The starting design was a 117-residue nanobody that had no settled position on its target, the plant protein yippee-like At4g27745. Every structure here was predicted, and every verdict on binding was computed from those structures, not measured.

The target sequence was: MAQAIGPRLYSCCNCRNHVGLHDDIISKAFQGRTGRAFLFSHAMNIVVGPKEDRNLLTGLHTVADISCVDCNEPLGWKYERAYETSQKYKEGKFIFEKAKIVKEDW

The starting nanobody was: EVQLVESGGGLVQPGRSLTLSCAASGSISDWDLMGWYRQAPGKQRELVAAIIFSLTYYADSVKGRFTISRDNAKNSIYLQMNSLRPEDTALYYCARIATNGDDETYWGQGTQVTVSS

In silico complex, binder last:
């Protein structure tokens, strides 16, 4: 069957810069403004914007929008802090909106 | 909408063990944040344990005694409760916990655990 030939990559939808690894997905059960979103443990080639406190239905969070380092395409956000205990698993983790990333050759 | 049904509660003596089960009406997967909460009379509902993918959380009061697990083939999550203490007495709820500000937490009806000599 198909062999592993390297990490399965996700790329920026606009410029195809590599931004995340499939193996770093924690959950595909998130939602963003553009539809489904994926929670990643790591992100690459992104710029983290200003921190903002937001009251979400899941409680108070500090988040920062993230964008592609090469083309400034908005990609999602980073969870900087979560105040509700059930949500602390998100701290330091990255959301990529599904519509903003594409699978790179896999 | 997901319906969650807890079972396995009961009256046990201190030091004994119980396994709680939670069956879901819809498919659950590694991507879902699942958890167990408990509420003692006159107290606020508190998170006891949670699991998402390979990540787990335990309240300090239960670390080393309770273990959460998930069996996606059986569409169920479990809470193994060892070395039970009277202060573990509570109504235990299974939950699919909201993971994004746009999602809603779904709760079971609860199963009673009473630890008394």
């Amino acid at each position: 069957m198909a062999q592993a030939i390297g990490p399965r990559l996700y790329s920026c939808c606009n410029c195809r810069n590599h931004v995340g690894l499939h193996d770093d997905i924690i959950s595909k059960a998130f939602q963003g403004r553009t539809g489904r979103a994926f929670l990643f443990s790591h992100a690459m080639n992104i710029v983290v914007g200003p921190k903002e406190d937001r009251n979400l239905l899941t409680g108070l969070h500090t988040v920062a929008d993230i964008s592609c380092v090469d083309c400034n395409e908005p990609l999602g956000w980073k969870y900087e802090r979560a105040y509700e205990t059930s949500q602390k698993y998100k701290e330091g983790k990255f959301i990529f909106e599904k519509a903003k990333i594409v699978k790179e050759d896999w | 909408e997901v319906q969650l049904v807890e079972s396995g509660g009961g009256l046990v003596q201190p030091g004994r063990s119980l396994t709680l089960s939670c069956a879901a009406s819809g498919s659950i997967s590694d991507w879902d944040l699942m958890g167990w909460y408990r509420q003692a009379p006159g107290k606020q509902r508190e998170l006891v344990a949670a699991i998402i993918f390979s990540l787990t959380y335990y309240a300090d009061s239960v670390k080393g005694r309770f273990t959460i697990s998930r069996d996606n083939a059986k569409n169920s999550i479990y809470l193994q409760m060892n070395s039970l203490r009277p202060e573990d007495t509570a109504l235990y709820y299974c939950a699919r916990i909201a993971t994004n500000g746009d999602d809603e937490t779904y709760w079971g009806q609860g199963t009673q655990v009473t630890v008394s000599s």

Residues were numbered consecutively along each chain, without an antibody scheme. Each design was made from the parent sequence, meaning the best one so far.

In the first design, glutamate in place of Trp31 in the binder's CDR1 loop, with leucine in place of Ile97 and valine in place of Asn100 in CDR3, was predicted to disfavor binding. Neither version docked reliably, so contacts could not explain the result.

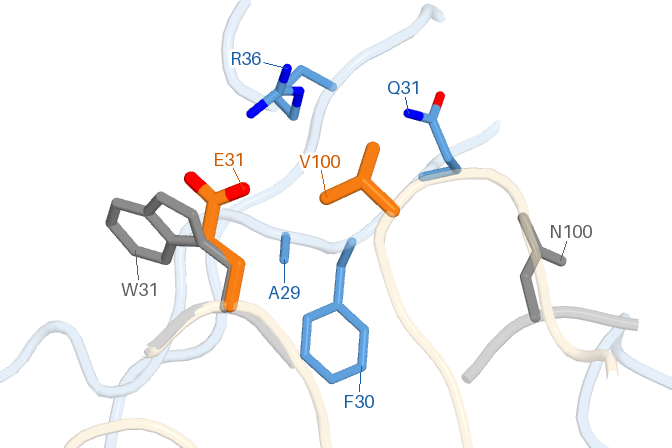
Valine in place of Asn100 and glutamate in place of Trp31, with the old binder laid onto the new pose, old side chains gray, new ones orange, and target Ala29, Phe30, Gln31 and Arg36 blue. Dashes in these pictures mark polar contacts in a single prediction; the text follows the consensus of the predictions, so the two can differ.

With valine in place of Leu33 in CDR1, plus serine in place of Thr99 and lysine in place of Gly101 in CDR3, contact with the target was expected to weaken. The placement stayed uncertain, and no single change could be blamed.

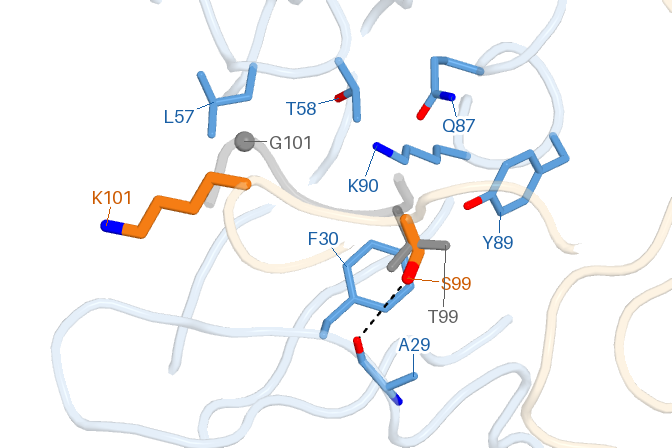
Serine in place of Thr99 and lysine in place of Gly101, with target Ala29, Phe30, Leu57 and Thr58.

For serine in place of Asn100 alone, the model expected binding to fall. This shortened a polar CDR3 side chain, but there was no dependable structure to show why that mattered.

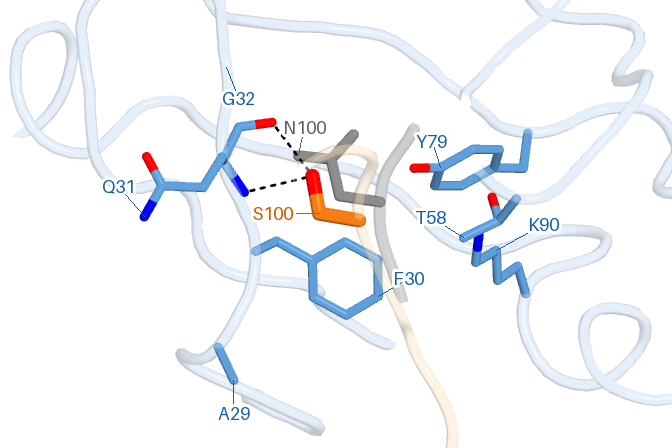
Serine in place of Asn100, with target Phe30, Gln31 and Tyr79.

The sequence containing valine in place of Trp31 bound more loosely in the prediction. CDR1 had traded a broad aromatic ring for a small branched group, perhaps losing useful surface, although the binder's position remained unresolved.

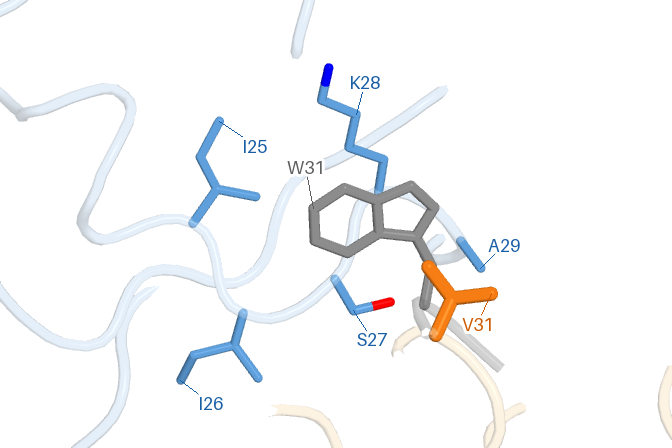
Valine in place of Trp31, with target Ile25 through Ala29.

Aspartate in place of Trp31, proline in place of Ala98 and glutamate in place of Thr99 together disfavored modelled binding. They added two negative charges and constrained the CDR3 backbone, again without an interface clear enough to interpret.

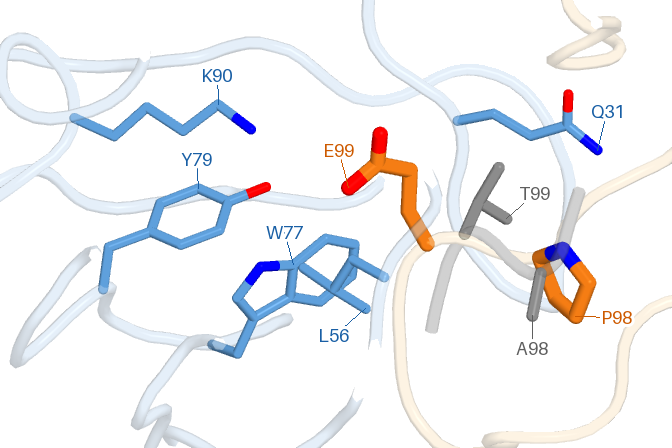
Glutamate in place of Thr99 and proline in place of Ala98, the old binder laid onto the new pose, with target Gln31, Leu56 and Trp77.

When asparagine was put in place of Thr99, contact was predicted to weaken. The side chain stayed polar and lost its methyl group, but its partners were unknown in both versions. The starting design remained the parent sequence.

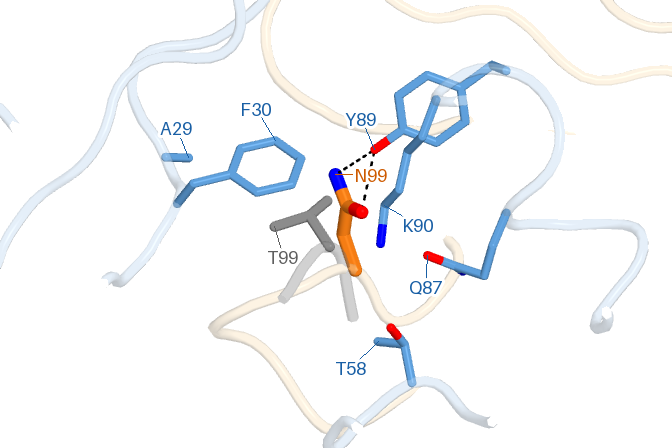
Asparagine in place of Thr99, with target Ala29, Phe30, Gln87 and Tyr89.

For serine in place of Asp102 in CDR3, the model expected binding to rise, and this design became the parent sequence. The nanobody now took up a definite position. Ser102 only grazed target Thr58, which hardly explained the gain, so removing the negative charge or altering the loop's shape may have mattered more.

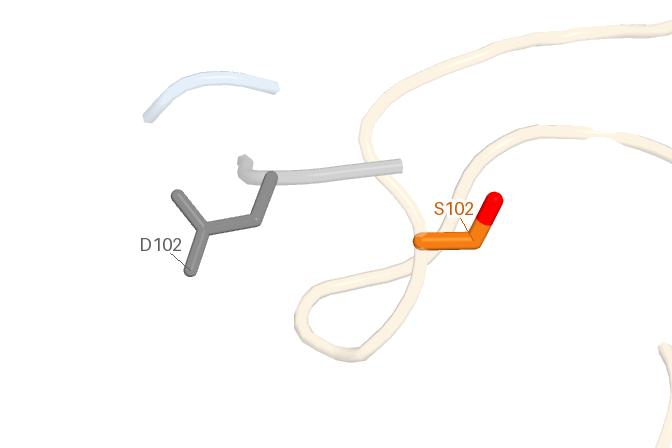
Serine in place of Asp102, with the old binder laid onto the new pose.

The sequence containing tyrosine in place of Trp31, phenylalanine in place of Thr99 and glutamine in place of Gly101 was predicted to bind far more loosely. In the parent sequence, Trp31 lay along the target loop from Ile25 to Lys28, with a backbone hydrogen bond to Ser27. Thr99 brushed target Ala29, Phe30, Thr58, Gln87 and Tyr89, while Gly101 bonded backbone to backbone with target Ala29. Changing all three left no reliable arrangement, possibly because the larger CDR3 side chains did not fit.

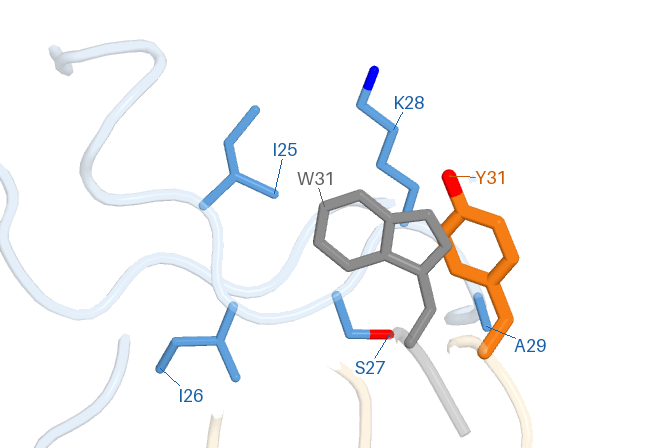
Tyrosine in place of Trp31, with target Ile25 through Ala29.

Tryptophan in place of Asp103 in CDR3 strongly disfavored predicted binding. The aspartate had only just reached target Leu57. A large ring might seem a good neighbor for leucine, yet the docking became uncertain, and so light a contact did not explain so large a loss.

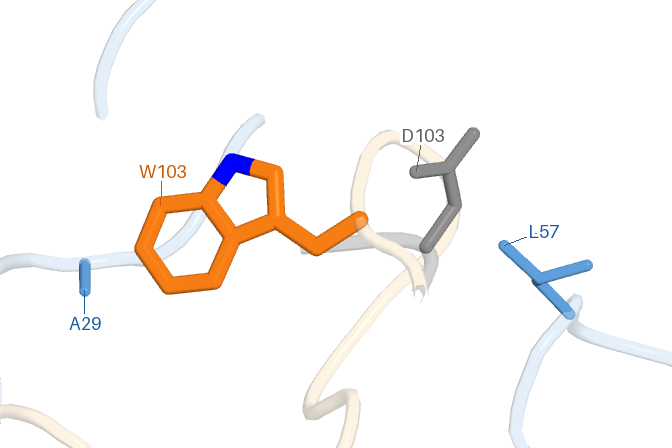
Tryptophan in place of Asp103, with target Ala29 and Leu57.

With isoleucine in place of Thr99, contact was expected to weaken sharply. Threonine had rested lightly among several target residues, including Phe30 and Tyr89, and with isoleucine the binder lost its defined position. In this version of CDR3, there may have been too little room for a larger, wholly nonpolar side chain.

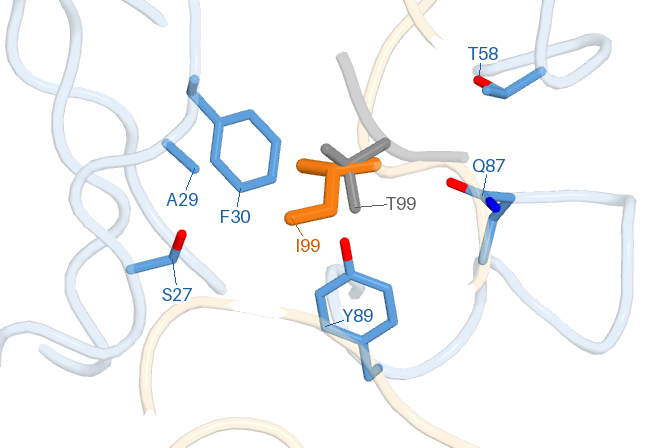
Isoleucine in place of Thr99, with target Ala29, Phe30, Thr58 and Tyr89.

For tyrosine in place of Asp32, isoleucine in place of Thr99 and aspartate in place of Gly101, the model expected binding to rise greatly. In CDR1, Asp32 had lacked a steady partner, whereas Tyr32 rested against target Ala29. Ile99 replaced threonine's glancing contacts with packing against target Ala29 and Phe30 and a backbone hydrogen bond to Lys90. Asp101 gave up glycine's bond to Ala29, settled against target Leu56 and Leu57, and hydrogen-bonded to the Leu57 backbone, a natural role for a carboxylate.

Since the same isoleucine had fared badly alone, its fit apparently depended on one or both companions. All three changes were carried into the new parent sequence.

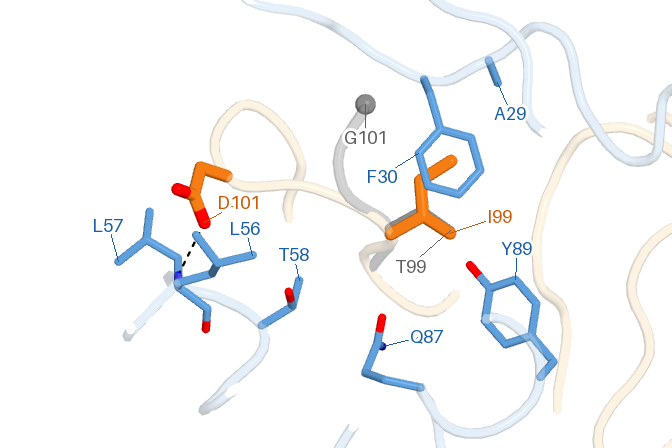
Isoleucine in place of Thr99 and aspartate in place of Gly101, with target Ala29, Phe30, Leu56 and Leu57.

The sequence containing aspartate in place of Trp31 bound far more loosely in the model. Tryptophan had still covered target Ile25 through Lys28, and without it no convincing complex formed. A short, charged side chain was probably a poor substitute for a broad ring beside two isoleucines.

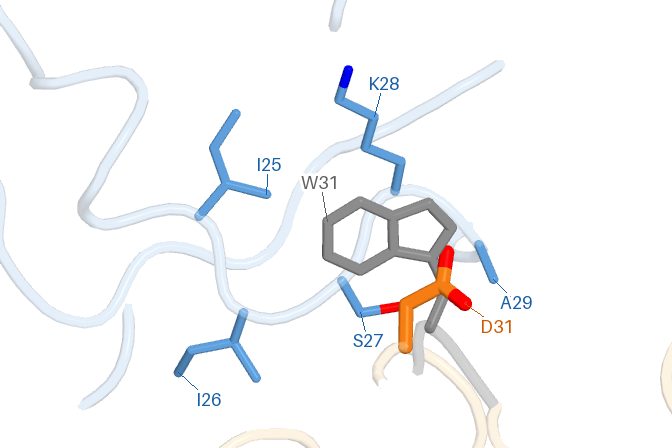
Aspartate in place of Trp31, with target Ile25 through Ala29.

Aspartate in place of Trp31, glycine in place of Phe53 in CDR2 and lysine in place of Asp101 heavily disfavored computed binding. This time the complex could still be read. Asp31 kept the backbone bond to target Ser27, and both touched Lys28 and bonded to its backbone, but no longer covered the isoleucines. Gly53 scarcely reached target Ile26, where phenylalanine had packed. Lys101 stayed against target Leu57 but lost the hydrogen bond and the Leu56 contact.

Elsewhere, binder Ile52 gained contact with target Ser27, and binder Leu55 with Tyr89 and Lys93. Meanwhile, binder Ile97 left target Ser86, and Ala98 and Ile99 lost their backbone bonds to target Gln87 and Lys90. The interface seemed to have shifted toward CDR2 at the expense of CDR3.

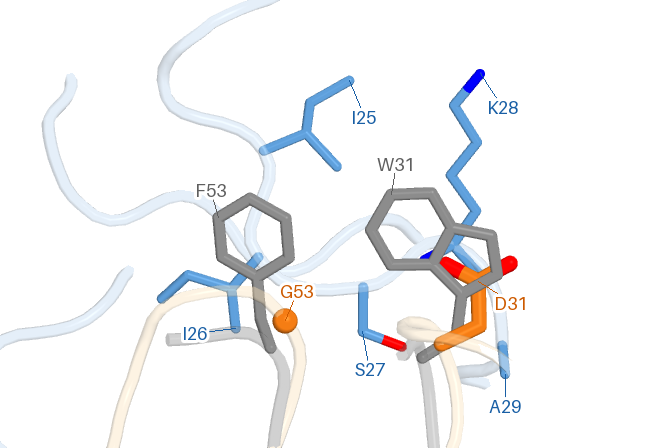
Aspartate in place of Trp31 and glycine in place of Phe53, with target Ile25 through Ala29.

When phenylalanine was put in place of Asn100, contact was predicted to weaken greatly. Asparagine had lain against target Gln31, one polar residue beside another. The bulky ring may have crowded that spot, and the binder could no longer be placed with confidence.

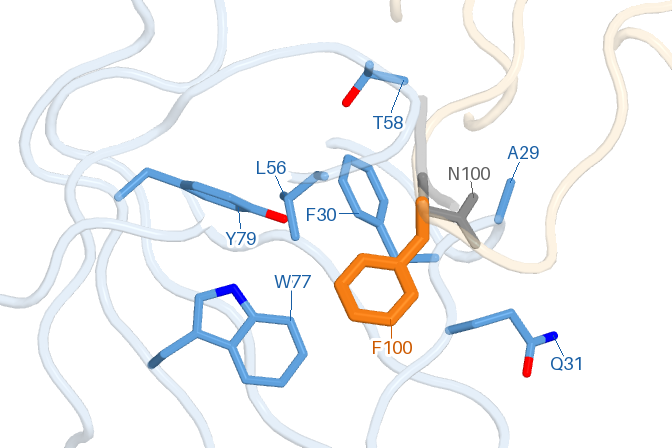
Phenylalanine in place of Asn100, with target Phe30, Gln31, Trp77 and Tyr79.

For proline in place of Asp101, the model expected binding to fall steeply, and it found no clear docking. Proline's side chain could not reproduce aspartate's hydrogen bond to target Leu57, and its rigid ring may also have distorted CDR3.

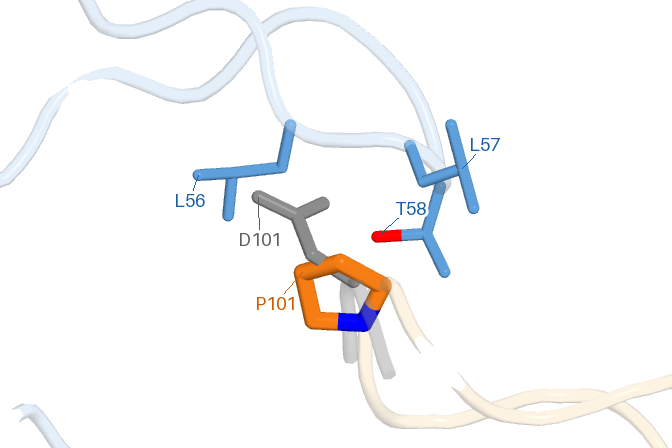
Proline in place of Asp101, with target Leu56, Leu57 and Thr58.

The sequence containing asparagine in place of Leu33, serine in place of Ile52 and glutamate in place of Ile97 was predicted to bind much more loosely. Leu33 had leaned on target Tyr89, Ile52 on both Ile26 and Tyr89, and Ile97 on Ser86. Making one hydrophobic residue in each CDR polar left the complex unresolved, plausibly through lost packing, though the three effects could not be separated.

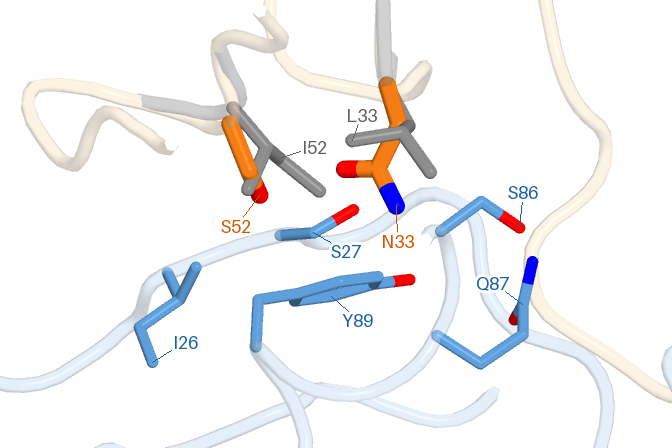
Asparagine in place of Leu33 and serine in place of Ile52, laid onto the parent's pose, with target Ile26, Ser86 and Tyr89.

Leucine in place of Phe53, glutamine in place of Ile97 and glutamate in place of Asn100 were computed to disfavor binding strongly. The original residues had met target Ile26, Ser86 and Gln31, respectively. With no trustworthy placement afterward, the smaller hydrophobic group, the added polarity and the new charge all remained possible causes.

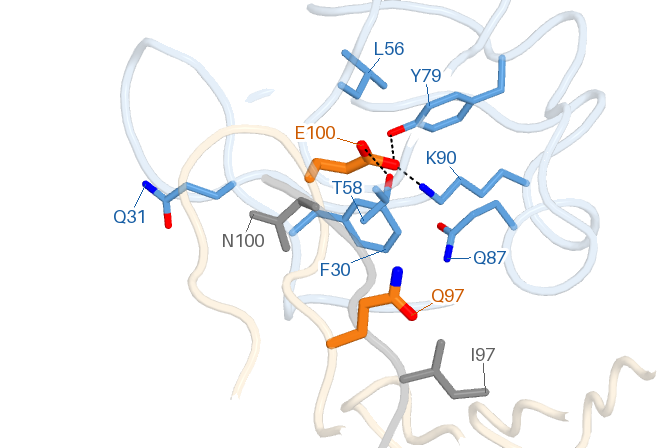
Glutamate in place of Asn100 and glutamine in place of Ile97, with target Phe30, Gln31, Gln87 and Lys90.

With arginine in place of Ser54 in CDR2, contact was expected to strengthen, and the change joined the parent sequence. Serine had made no consistent contact, while arginine just reached Asp23 in a target helix. Attraction between opposite charges may have helped, though the touch was too faint to call a salt bridge. The gain came even as binder Asn100 lost its packing against target Gln31.

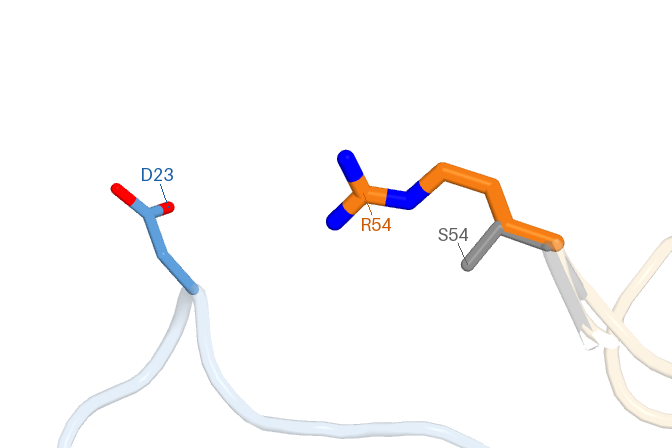
Arginine in place of Ser54, with target Asp23.

For aspartate in place of Leu33, the model expected binding to fall sharply. Leucine had offered a nonpolar surface to Tyr89, in another target helix. Burying a charge there would probably have been costly, and the nanobody again lost its settled position.

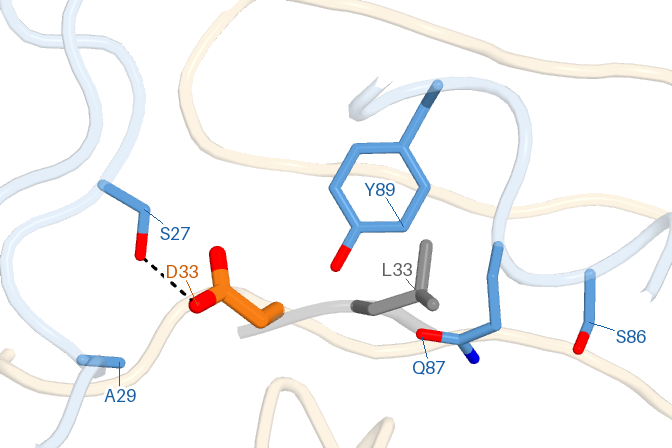
Aspartate in place of Leu33, with target Ser86, Gln87 and Tyr89.

The best design overall carried tyrosine in place of Asp32, arginine in place of Ser54, isoleucine in place of Thr99, aspartate in place of Gly101 and serine in place of Asp102. Its predicted binding was far better than that of the start, and its interface was modelled with confidence.

Its sequence was: EVQLVESGGGLVQPGRSLTLSCAASGSISDWYLMGWYRQAPGKQRELVAAIIFRLTYYADSVKGRFTISRDNAKNSIYLQMNSLRPEDTALYYCARIAINDSDETYWGQGTQVTVSS

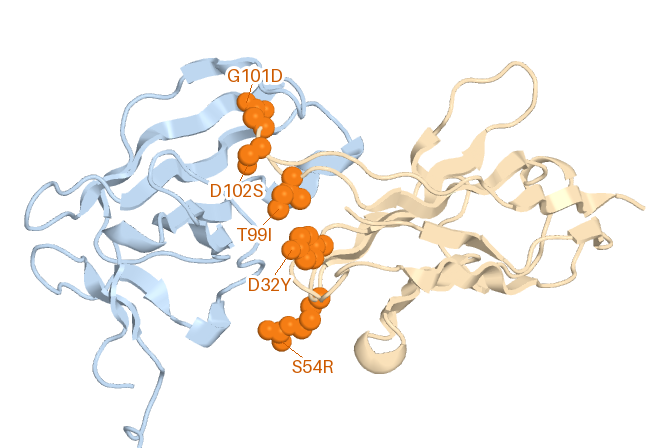
The whole final complex, with the target pale blue, the binder pale orange and the side chains that differ from the start as orange spheres.

What the predictions favored against this target was broad hydrophobic and aromatic packing, supported by hydrogen bonds involving the backbone. The target loop from Ile25 to Phe30 took the binder's large Trp31 ring, with Ile52, Phe53 and Leu55 gathered around target Ile26, and Tyr32 and Ile99 at the Ala29 end. The helical stretch from target Thr85 to Lys90 met binder Leu33, Ile52, Tyr57, Ile97 and framework Leu47, along with backbone bonds from Ala98 and Ile99. Of these, Leu47, Leu55 and Tyr57 were never varied, so their preferences remained untested.

The predictions also favored binder Asp101 bonding to the backbone of target Leu57, serine over aspartate at binder position 102, and arginine at 54 near target Asp23. They disfavored a small or acidic residue at binder position 31, an acidic one at 33, proline at 101, and bulky rings at 100 or 103. Isoleucine at 99 was favored only in the company of Tyr32 and Asp101, so those three were best kept as a set.